Editing a nanobody against an HNH domain-containing protein

A phenylalanine sits almost at the start of the target chain, offering an aromatic ring in a site made largely of loops. The target is an HNH domain-containing protein from Candidatus Edwardsbacteria, possibly just one domain of it, and the binder is a nanobody of 117 residues.

Target sequence: MFFSEQTLKKAWARAEGKCESTKVVDGRKVPCSRGLHWDKHGMLHEPEGWLARHRVQLANGIIDIAANCEVVCRECHRQATLETG

Starting nanobody: QVQLQESGGGLVQPGGSLRLSCAASGSISSGYNIGWYRQAPGKQREPVAISMYFMSSRYAEPVKGRFTISRDNAQNKVYLQMNSLKPEDTAVYYCWLMIIETGAESWGQGTQVTVSS

All structures and outcomes here are computed rather than measured, so real binding may differ. Numbering runs sequentially along each chain, not by an antibody scheme. Every edit is in the binder, whose binding loops are CDR1, CDR2 and CDR3. Each mutant is made from and compared with the best design so far, called the template.

1. Q: Say we engineer Met52 to Arg into CDR2. Gain, loss, or no real change in binding? A: A large predicted loss. Met52 rests against target Met43, and with Arg the binder has no reliable placement. Trading a nonpolar contact for a charge may be too costly in these surroundings. The starting design remains the template.

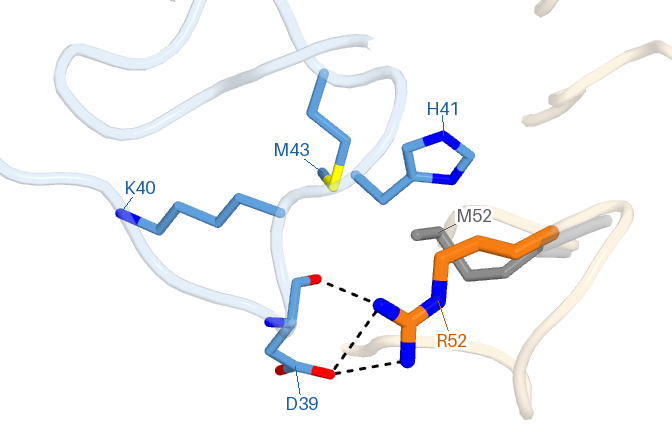
Met52 to Arg near target Asp39, His41 and Met43, with the old side chain gray, the new one orange and target residues blue. The close-ups each come from a single predicted structure, whose polar contacts are dashed; the text counts only contacts that most of the models share.

2. Q: Should I expect Met52 to Arg, Met55 to Leu, Met98 to Ile and Ile100 to Leu to boost binding? A: Yes, a boost is predicted, and this mutant becomes the template. Arg52 leaves target Met43 and hydrogen-bonds to the backbone of target Asp39. Leu55 keeps target Trp38 and Asp39 but loses His41. In CDR3, Ile98 still meets target Gly42 and Leu44, and Leu100 target Phe2 and His41. Binder Tyr37 also reaches target His45. Since Arg52 alone fares badly, its companions probably help accommodate it, though none can be singled out.

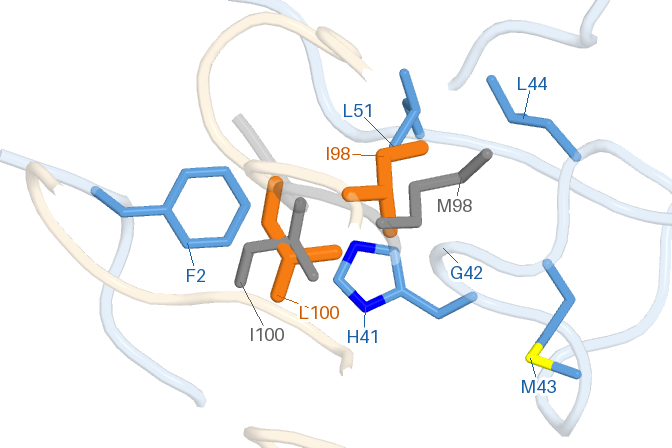
Ile100 to Leu and Met98 to Ile beside target Phe2, His41, Gly42 and Leu44.

3. Q: Does combining Ser30 to Ile, Phe54 to Ser, Trp96 to Gln and Ile98 to Val strengthen binding? A: No, predicted binding gets weaker. Phe54 lies against target Phe2, Ser4, Glu5, Leu8 and His41, whereas Ser54 keeps only Glu5. Val98 loses target Gly42. Target His45, which Trp96 covers, is only brushed by Gln96 and also loses binder Tyr37 and Trp107. New contacts from binder Tyr53 and Arg58 apparently cannot make up for the smaller side chains.

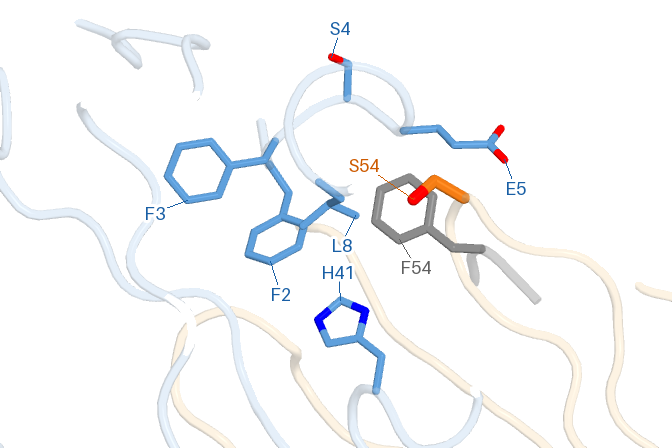
Phe54 to Ser among target Phe2, Glu5, Leu8 and His41.

4. Q: I'm deciding whether to order a mutant with Arg52 to Gly, Phe54 to Trp, Arg58 to Lys and Ile98 to Leu. Does it bind better or worse than the template? A: Worse; modelled binding drops. Gly52 has no side chain to reach the backbone of target Asp39, and Lys58 lacks the salt bridges of Arg58 to target Asp39 and Glu46. Target His45 loses binder Tyr37 and Trp96. Trp54 and Leu98 retain most of the old packing, so the missing polar links are a plausible cause.

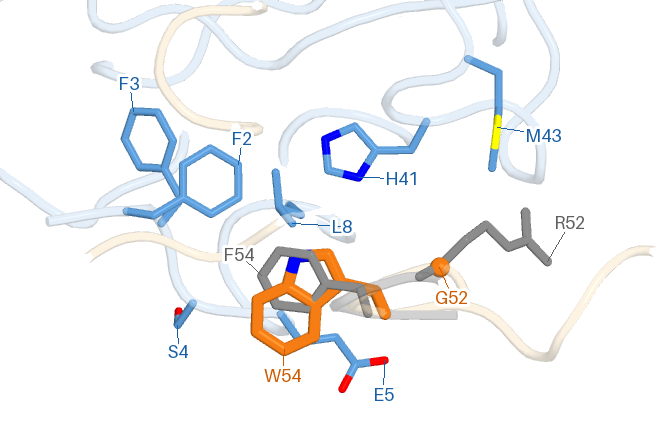
Phe54 to Trp and Arg52 to Gly with target Phe2, Glu5, Leu8, His41 and Met43.

5. Q: True or false: a mutant with Asn33 to Pro, Ile50 to Val, Leu55 to Phe and Gly103 to Leu binds less tightly than the template. A: True, and the predicted drop is large. No dependable complex emerges, so only the old contacts offer clues. Asn33 in CDR1 hydrogen-bonds to the backbone of target His41 and Gly42, which a proline side chain cannot do. The other edits may disturb the fit of Ile50 on target Met43, Leu55 on target Trp38 and Asp39, or Gly103 near target His77.

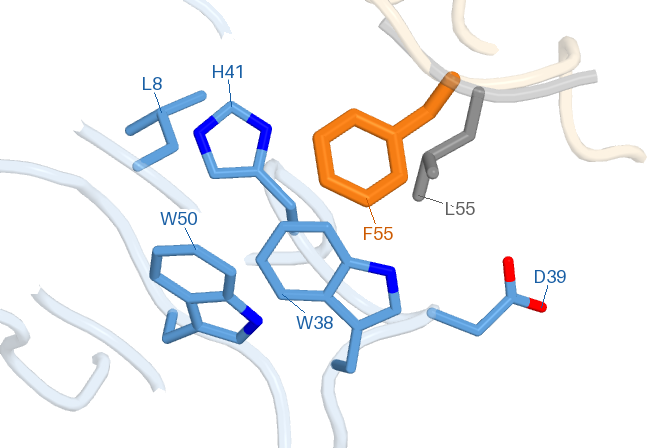
Leu55 to Phe beside target Trp38, Asp39 and His41.

6. Q: Say we introduce Asn33 to Tyr, Phe54 to Val, Leu55 to Glu and Arg58 to His. Gain, loss, or no real change? A: A large computed loss, with the binder's position left uncertain. The edits replace the hydrogen-bonding amide of Asn33, the broad ring of Phe54 and the salt-bridging group of Arg58. Glu55 would also bring a negative charge close to target Asp39. Any of these could contribute.

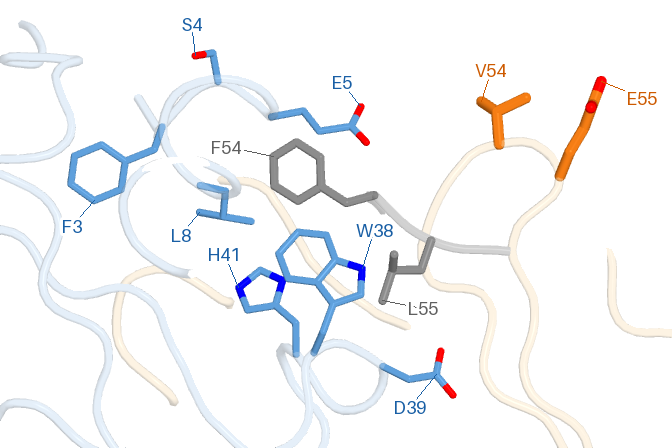
Phe54 to Val and Leu55 to Glu near target Glu5, Leu8, Trp38 and Asp39, with the mutant laid onto the template's pose.

7. Q: Should I expect Phe54 to Tyr to boost binding? A: No, expect no real change. The ring still lies against target Phe2, Glu5, Leu8 and His41, losing Ser4 while Tyr54 adds a hydrogen bond to the backbone of target Phe3. A new hydrogen bond often just replaces one to water, which may be why nothing is gained. The template keeps Phe54.

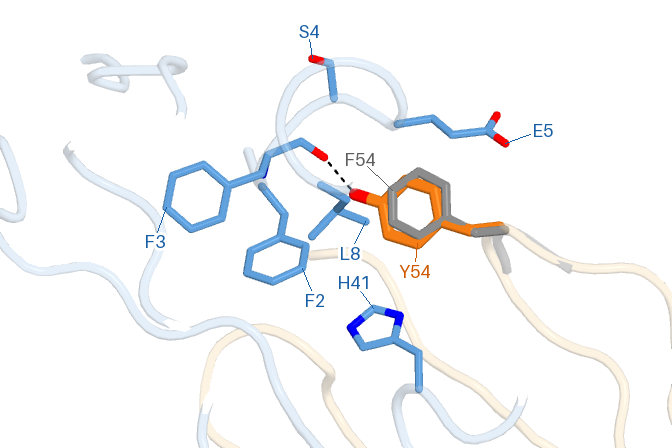
Phe54 to Tyr with target Phe2, Phe3, Glu5, Leu8 and His41.

8. Q: Does combining Ser30 to Thr, Leu100 to Pro, Glu101 to Asp and Gly103 to Asn strengthen binding? A: No, predicted binding is far weaker, with no trustworthy arrangement of the chains. In the template, Leu100 covers target Phe2 and His41, while Glu101 touches target Met1 and Phe2 and hydrogen-bonds to Met1, His54 and Gln57. Adding a proline and removing a flexible glycine could reshape this whole stretch of CDR3.

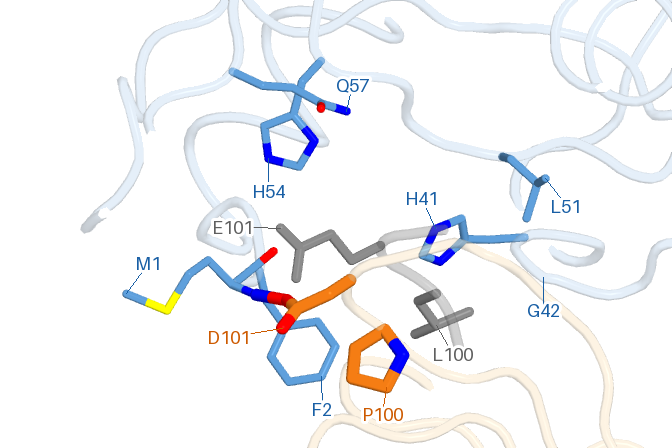
Glu101 to Asp and Leu100 to Pro near target Met1, Phe2, His41 and His54.

9. Q: I'm considering ordering the Glu101 to Ala mutant. Does it bind better or worse than the template? A: Neither; predicted binding is about the same. Ala101 gives up the hydrogen bonds to target Met1, His54 and Gln57 and keeps only the contact with target Phe2. Those bonds therefore seem to bring little net benefit. The template is unchanged.

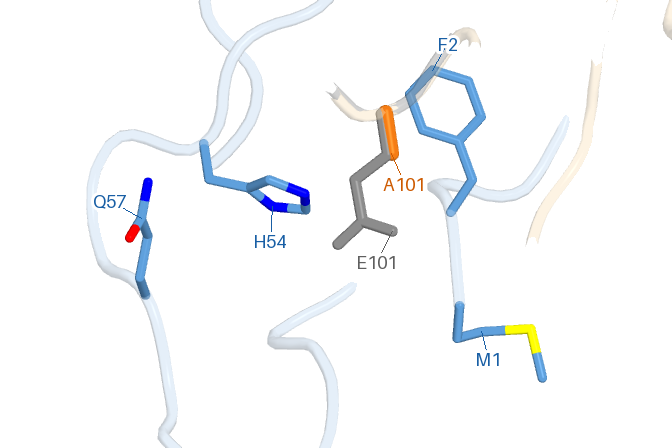
Glu101 to Ala with target Met1, Phe2, His54 and Gln57.

10. Q: True or false: a mutant with Ile98 to Leu and Ala104 to Glu binds less tightly than the template. A: True, it is predicted to bind less tightly. Leu98 meets target Gly42 and Leu44 as Ile98 does, and position 104 has no lasting target contact either way. Binder Trp96 does slip off target His45. Altered branching or the added charge might shift CDR3, but the contacts do not say which.

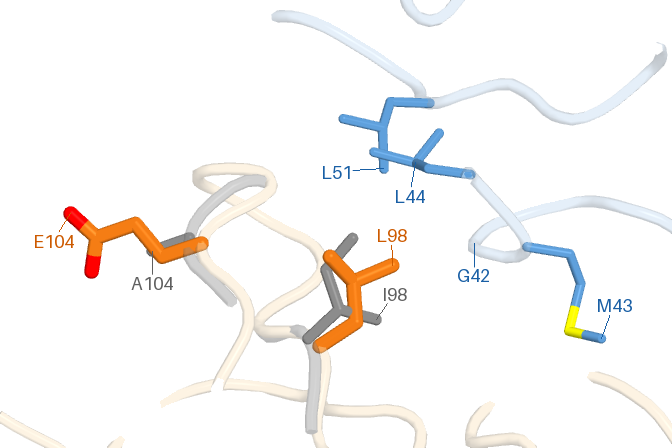
Ile98 to Leu and Ala104 to Glu, shown with target Gly42, Met43, Leu44 and Leu51.

11. Q: Say we engineer Gly31 to Ser into CDR1. Gain, loss, or no real change? A: A predicted gain, so Ser31 joins the template. Gly31 has no stable partner, whereas Ser31 rests on target Phe2. Nearby, binder Tyr53 settles against target Phe2 and Leu8 and hydrogen-bonds to the backbone of Phe3. Binder Phe54 releases target Phe2 and His41, and binder Tyr37 leaves target His45. The benefit may come from the direct contact, this rearrangement, or a less flexible loop.

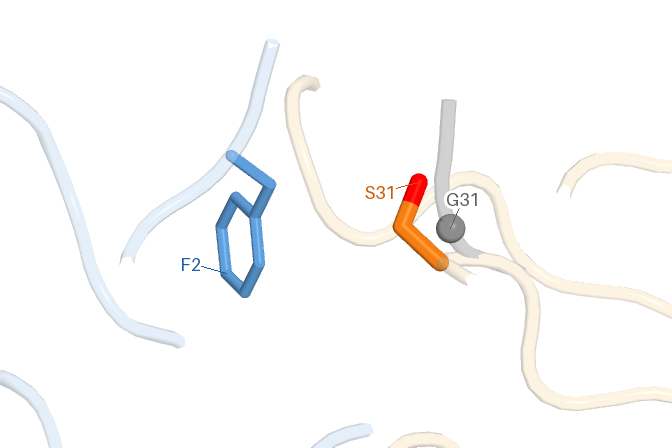
Gly31 to Ser beside target Phe2.

12. Q: Should I expect Ile50 to Arg in CDR2 to boost binding? A: No, expect a decline. Arg50 keeps the contact with target Met43 and adds a salt bridge to target Glu46, which also gains a hydrogen bond from binder Tyr37. However, binder Tyr53 loses its hold on target Phe3 and Leu8. That loss, or the cost of confining a charge beside methionine, may outweigh the new contacts.

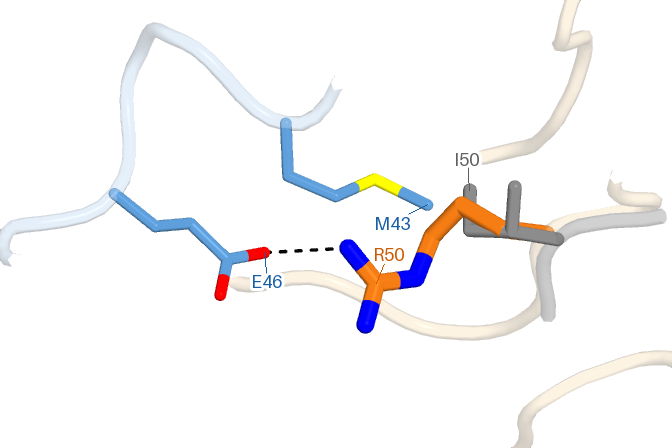
Ile50 to Arg with target Met43 and Glu46.

13. Q: Does combining Ser31 to Phe, Asn33 to Met, Tyr53 to Asn and Phe54 to Glu strengthen binding? A: No, computed binding is far weaker, and the binder finds no convincing position. The edits replace Ser31 and Tyr53 against target Phe2, along with the amide of Asn33 at the backbone of target His41. Glu54 would also face a like charge in target Glu5. The individual costs cannot be separated.

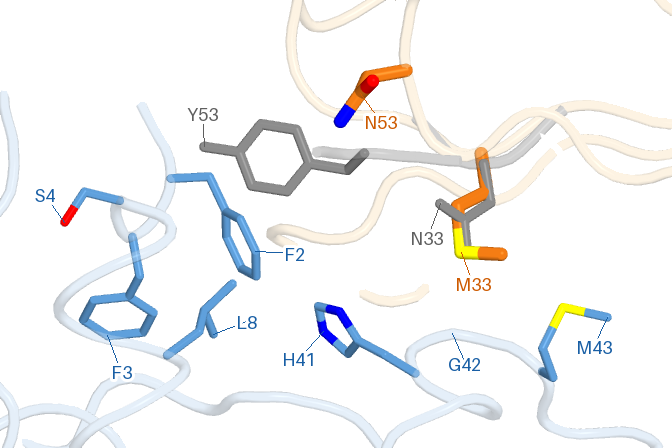
Tyr53 to Asn and Asn33 to Met near target Phe2, Phe3, Leu8 and His41, with the mutant laid onto the template's pose.

14. Q: I'm weighing an order for Glu101 to Ala with Thr102 to Val. Does this mutant bind better or worse than the template? A: Better; predicted binding improves, and both edits carry forward. Ala101 touches target Phe2 just as Glu101 does, while Val102 only grazes target His77, with which Thr102 forms a backbone hydrogen bond. These contacts do not explain the gain. One possibility is that a less polar loop sheds water more easily on binding.

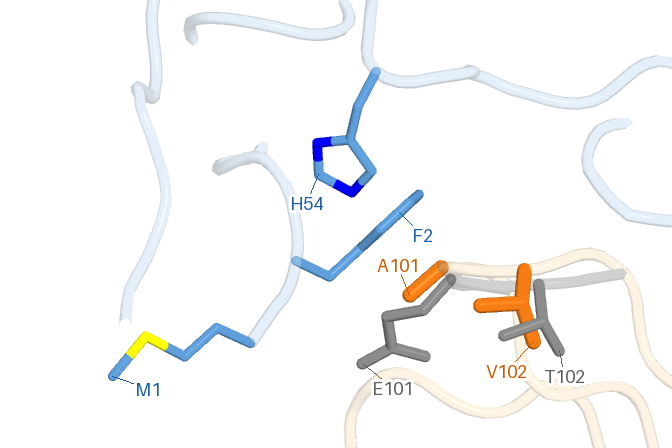
Glu101 to Ala and Thr102 to Val near target Met1, Phe2 and His54.

15. Q: True or false: a mutant with Arg52 to Lys, Phe54 to Gly, Ile98 to Leu and Leu100 to Gln binds less tightly than the template. A: True, far less tightly in the prediction, which yields no reliable complex. Gly54 removes the ring that now lies on target Glu5, Leu8 and Trp38, and Gln100 would put a polar amide against target Phe2. Lys52 keeps the charge but may not reproduce arginine's combined salt bridge and hydrogen bond to target Asp39.

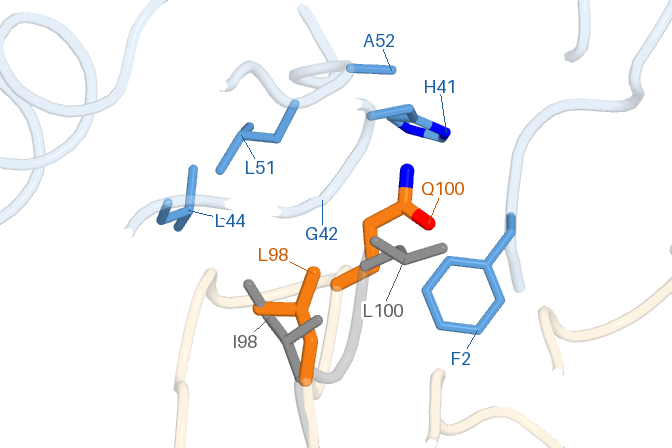
Leu100 to Gln and Ile98 to Leu beside target Phe2, His41, Gly42 and Leu44.

16. Q: Say we engineer Glu105 to Asp into CDR3. Gain, loss, or no real change? A: A large predicted loss. Glu105 both hydrogen-bonds to target His45 and lies against it. Asp105, one methylene shorter, keeps the bond but not the packing, although binder Trp96 regains contact with that histidine. Reach seems to matter here, but so modest a change in contacts only partly explains the drop.

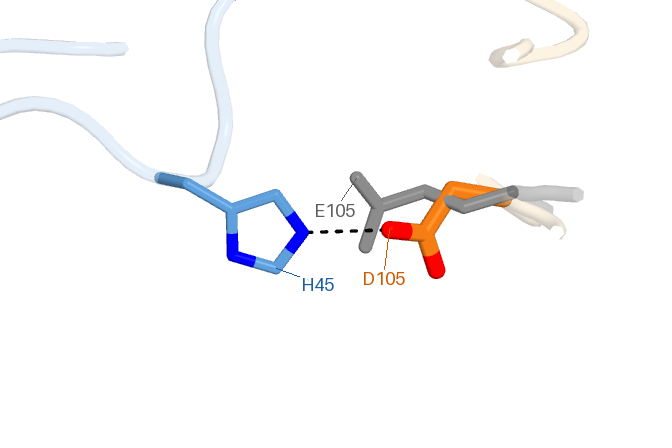
Glu105 to Asp beside target His45.

17. Q: Should I expect Ala101 to Glu to boost binding? A: No, expect a decline. Glu101 keeps target Phe2 and adds packing and a hydrogen bond to the backbone at target Met1, yet stripping water from its charge may cancel that benefit. This reversal shows that Ala101 is favored alongside Ser31 and Val102, although the two residues tie in mutant 9. The balance appears to depend on the neighbors.

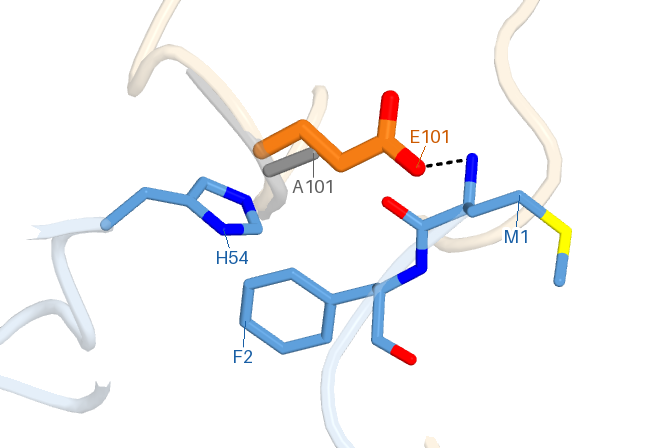
Ala101 to Glu with target Met1, Phe2 and His54.

18. Q: Does combining Ser29 to Gly, Ser56 to Gly, Ser57 to Leu and Ala104 to Arg strengthen binding? A: No, modelled binding gets weaker. None of these positions holds the target before or after, so the effect is probably indirect, perhaps through looser loops. Binder Tyr53 loses target Phe2, Phe3 and Leu8, while binder Phe54 picks up target Phe2 and Ser4, and binder Asn33 bonds to the backbone of target Gly42.

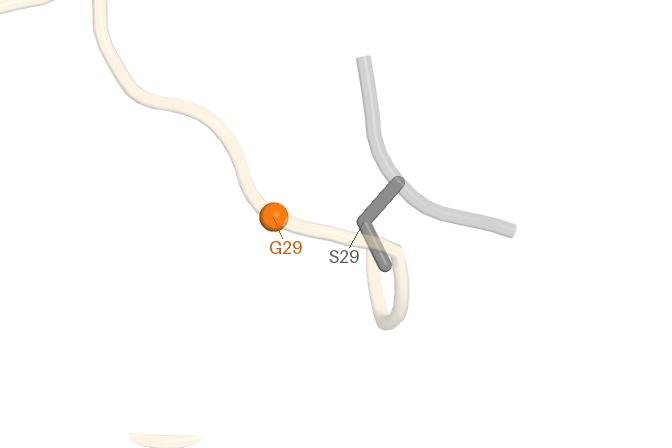
Ser29 to Gly, with the template laid onto the mutant's pose and no target residue near enough to draw.

19. Q: I'm deciding whether to order Arg58 to Gln with Ile98 to Asn. Does this mutant bind better or worse than the template? A: Much worse; predicted binding drops sharply, with no settled placement. Neutral Gln58 cannot keep the salt bridge to target Glu46, and Asn98 would set a polar group where Ile98 meets target Gly42 and Leu44. Either edit, or both, could be responsible.

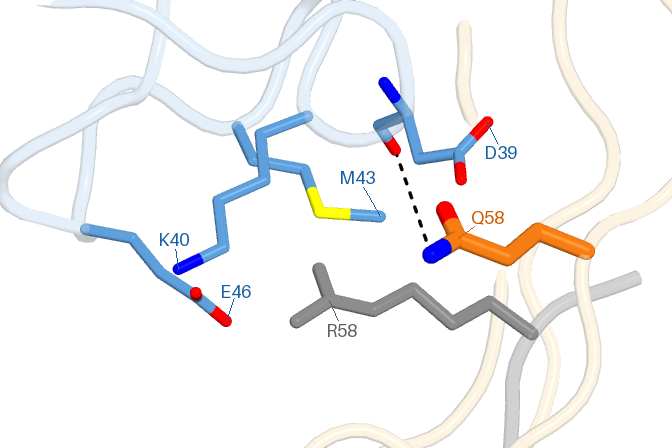
Arg58 to Gln near target Asp39, Lys40, Met43 and Glu46.

The best design overall is mutant 14, with a confidently modelled interface and far better predicted binding than the start. It carries Gly31 to Ser, Met52 to Arg, Met55 to Leu, Met98 to Ile, Ile100 to Leu, Glu101 to Ala and Thr102 to Val.

Final nanobody: QVQLQESGGGLVQPGGSLRLSCAASGSISSSYNIGWYRQAPGKQREPVAISRYFLSSRYAEPVKGRFTISRDNAQNKVYLQMNSLKPEDTAVYYCWLIILAVGAESWGQGTQVTVSS

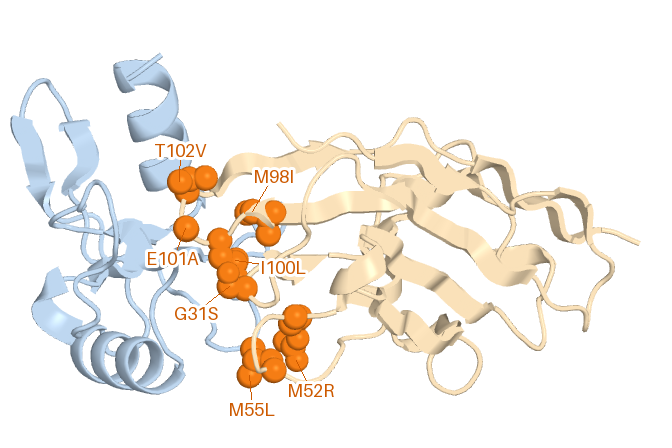
The whole final complex, with the target pale blue, the binder pale orange and side chains that differ from the start as orange spheres.

The predictions favor a binder that surrounds target Phe2 with uncharged side chains: small Ser31 and Ala101, aromatic Tyr53 and aliphatic Leu100. Beside them, binder position 54 suits a ring, Phe or Tyr, against target Glu5 and Leu8. Along the target loop from Asp39 to Glu46, they favor nonpolar Ile50 on target Met43 and Ile98 on target Gly42 and Leu44, with Asn33 bonding to the target backbone. Binder Arg52 and Arg58 pair with the acids at either end, while Glu105 and framework Trp107 hold target His45. Single edits support Ser31, Ile50, Ala101 and Glu105 most directly. The rest is inferred largely from contacts and grouped edits, and Arg52 is favored only with its companions.

The predictions argue against shortening Glu105 or putting Arg at position 50. Less certainly, they disfavor removing the ring at 54, polar residues at 98 or 100, and prolines in the contacting loops. An added hydrogen bond or salt bridge is not enough to improve predicted binding here, so preserving the packing around target Phe2 and His45 looks the better guide.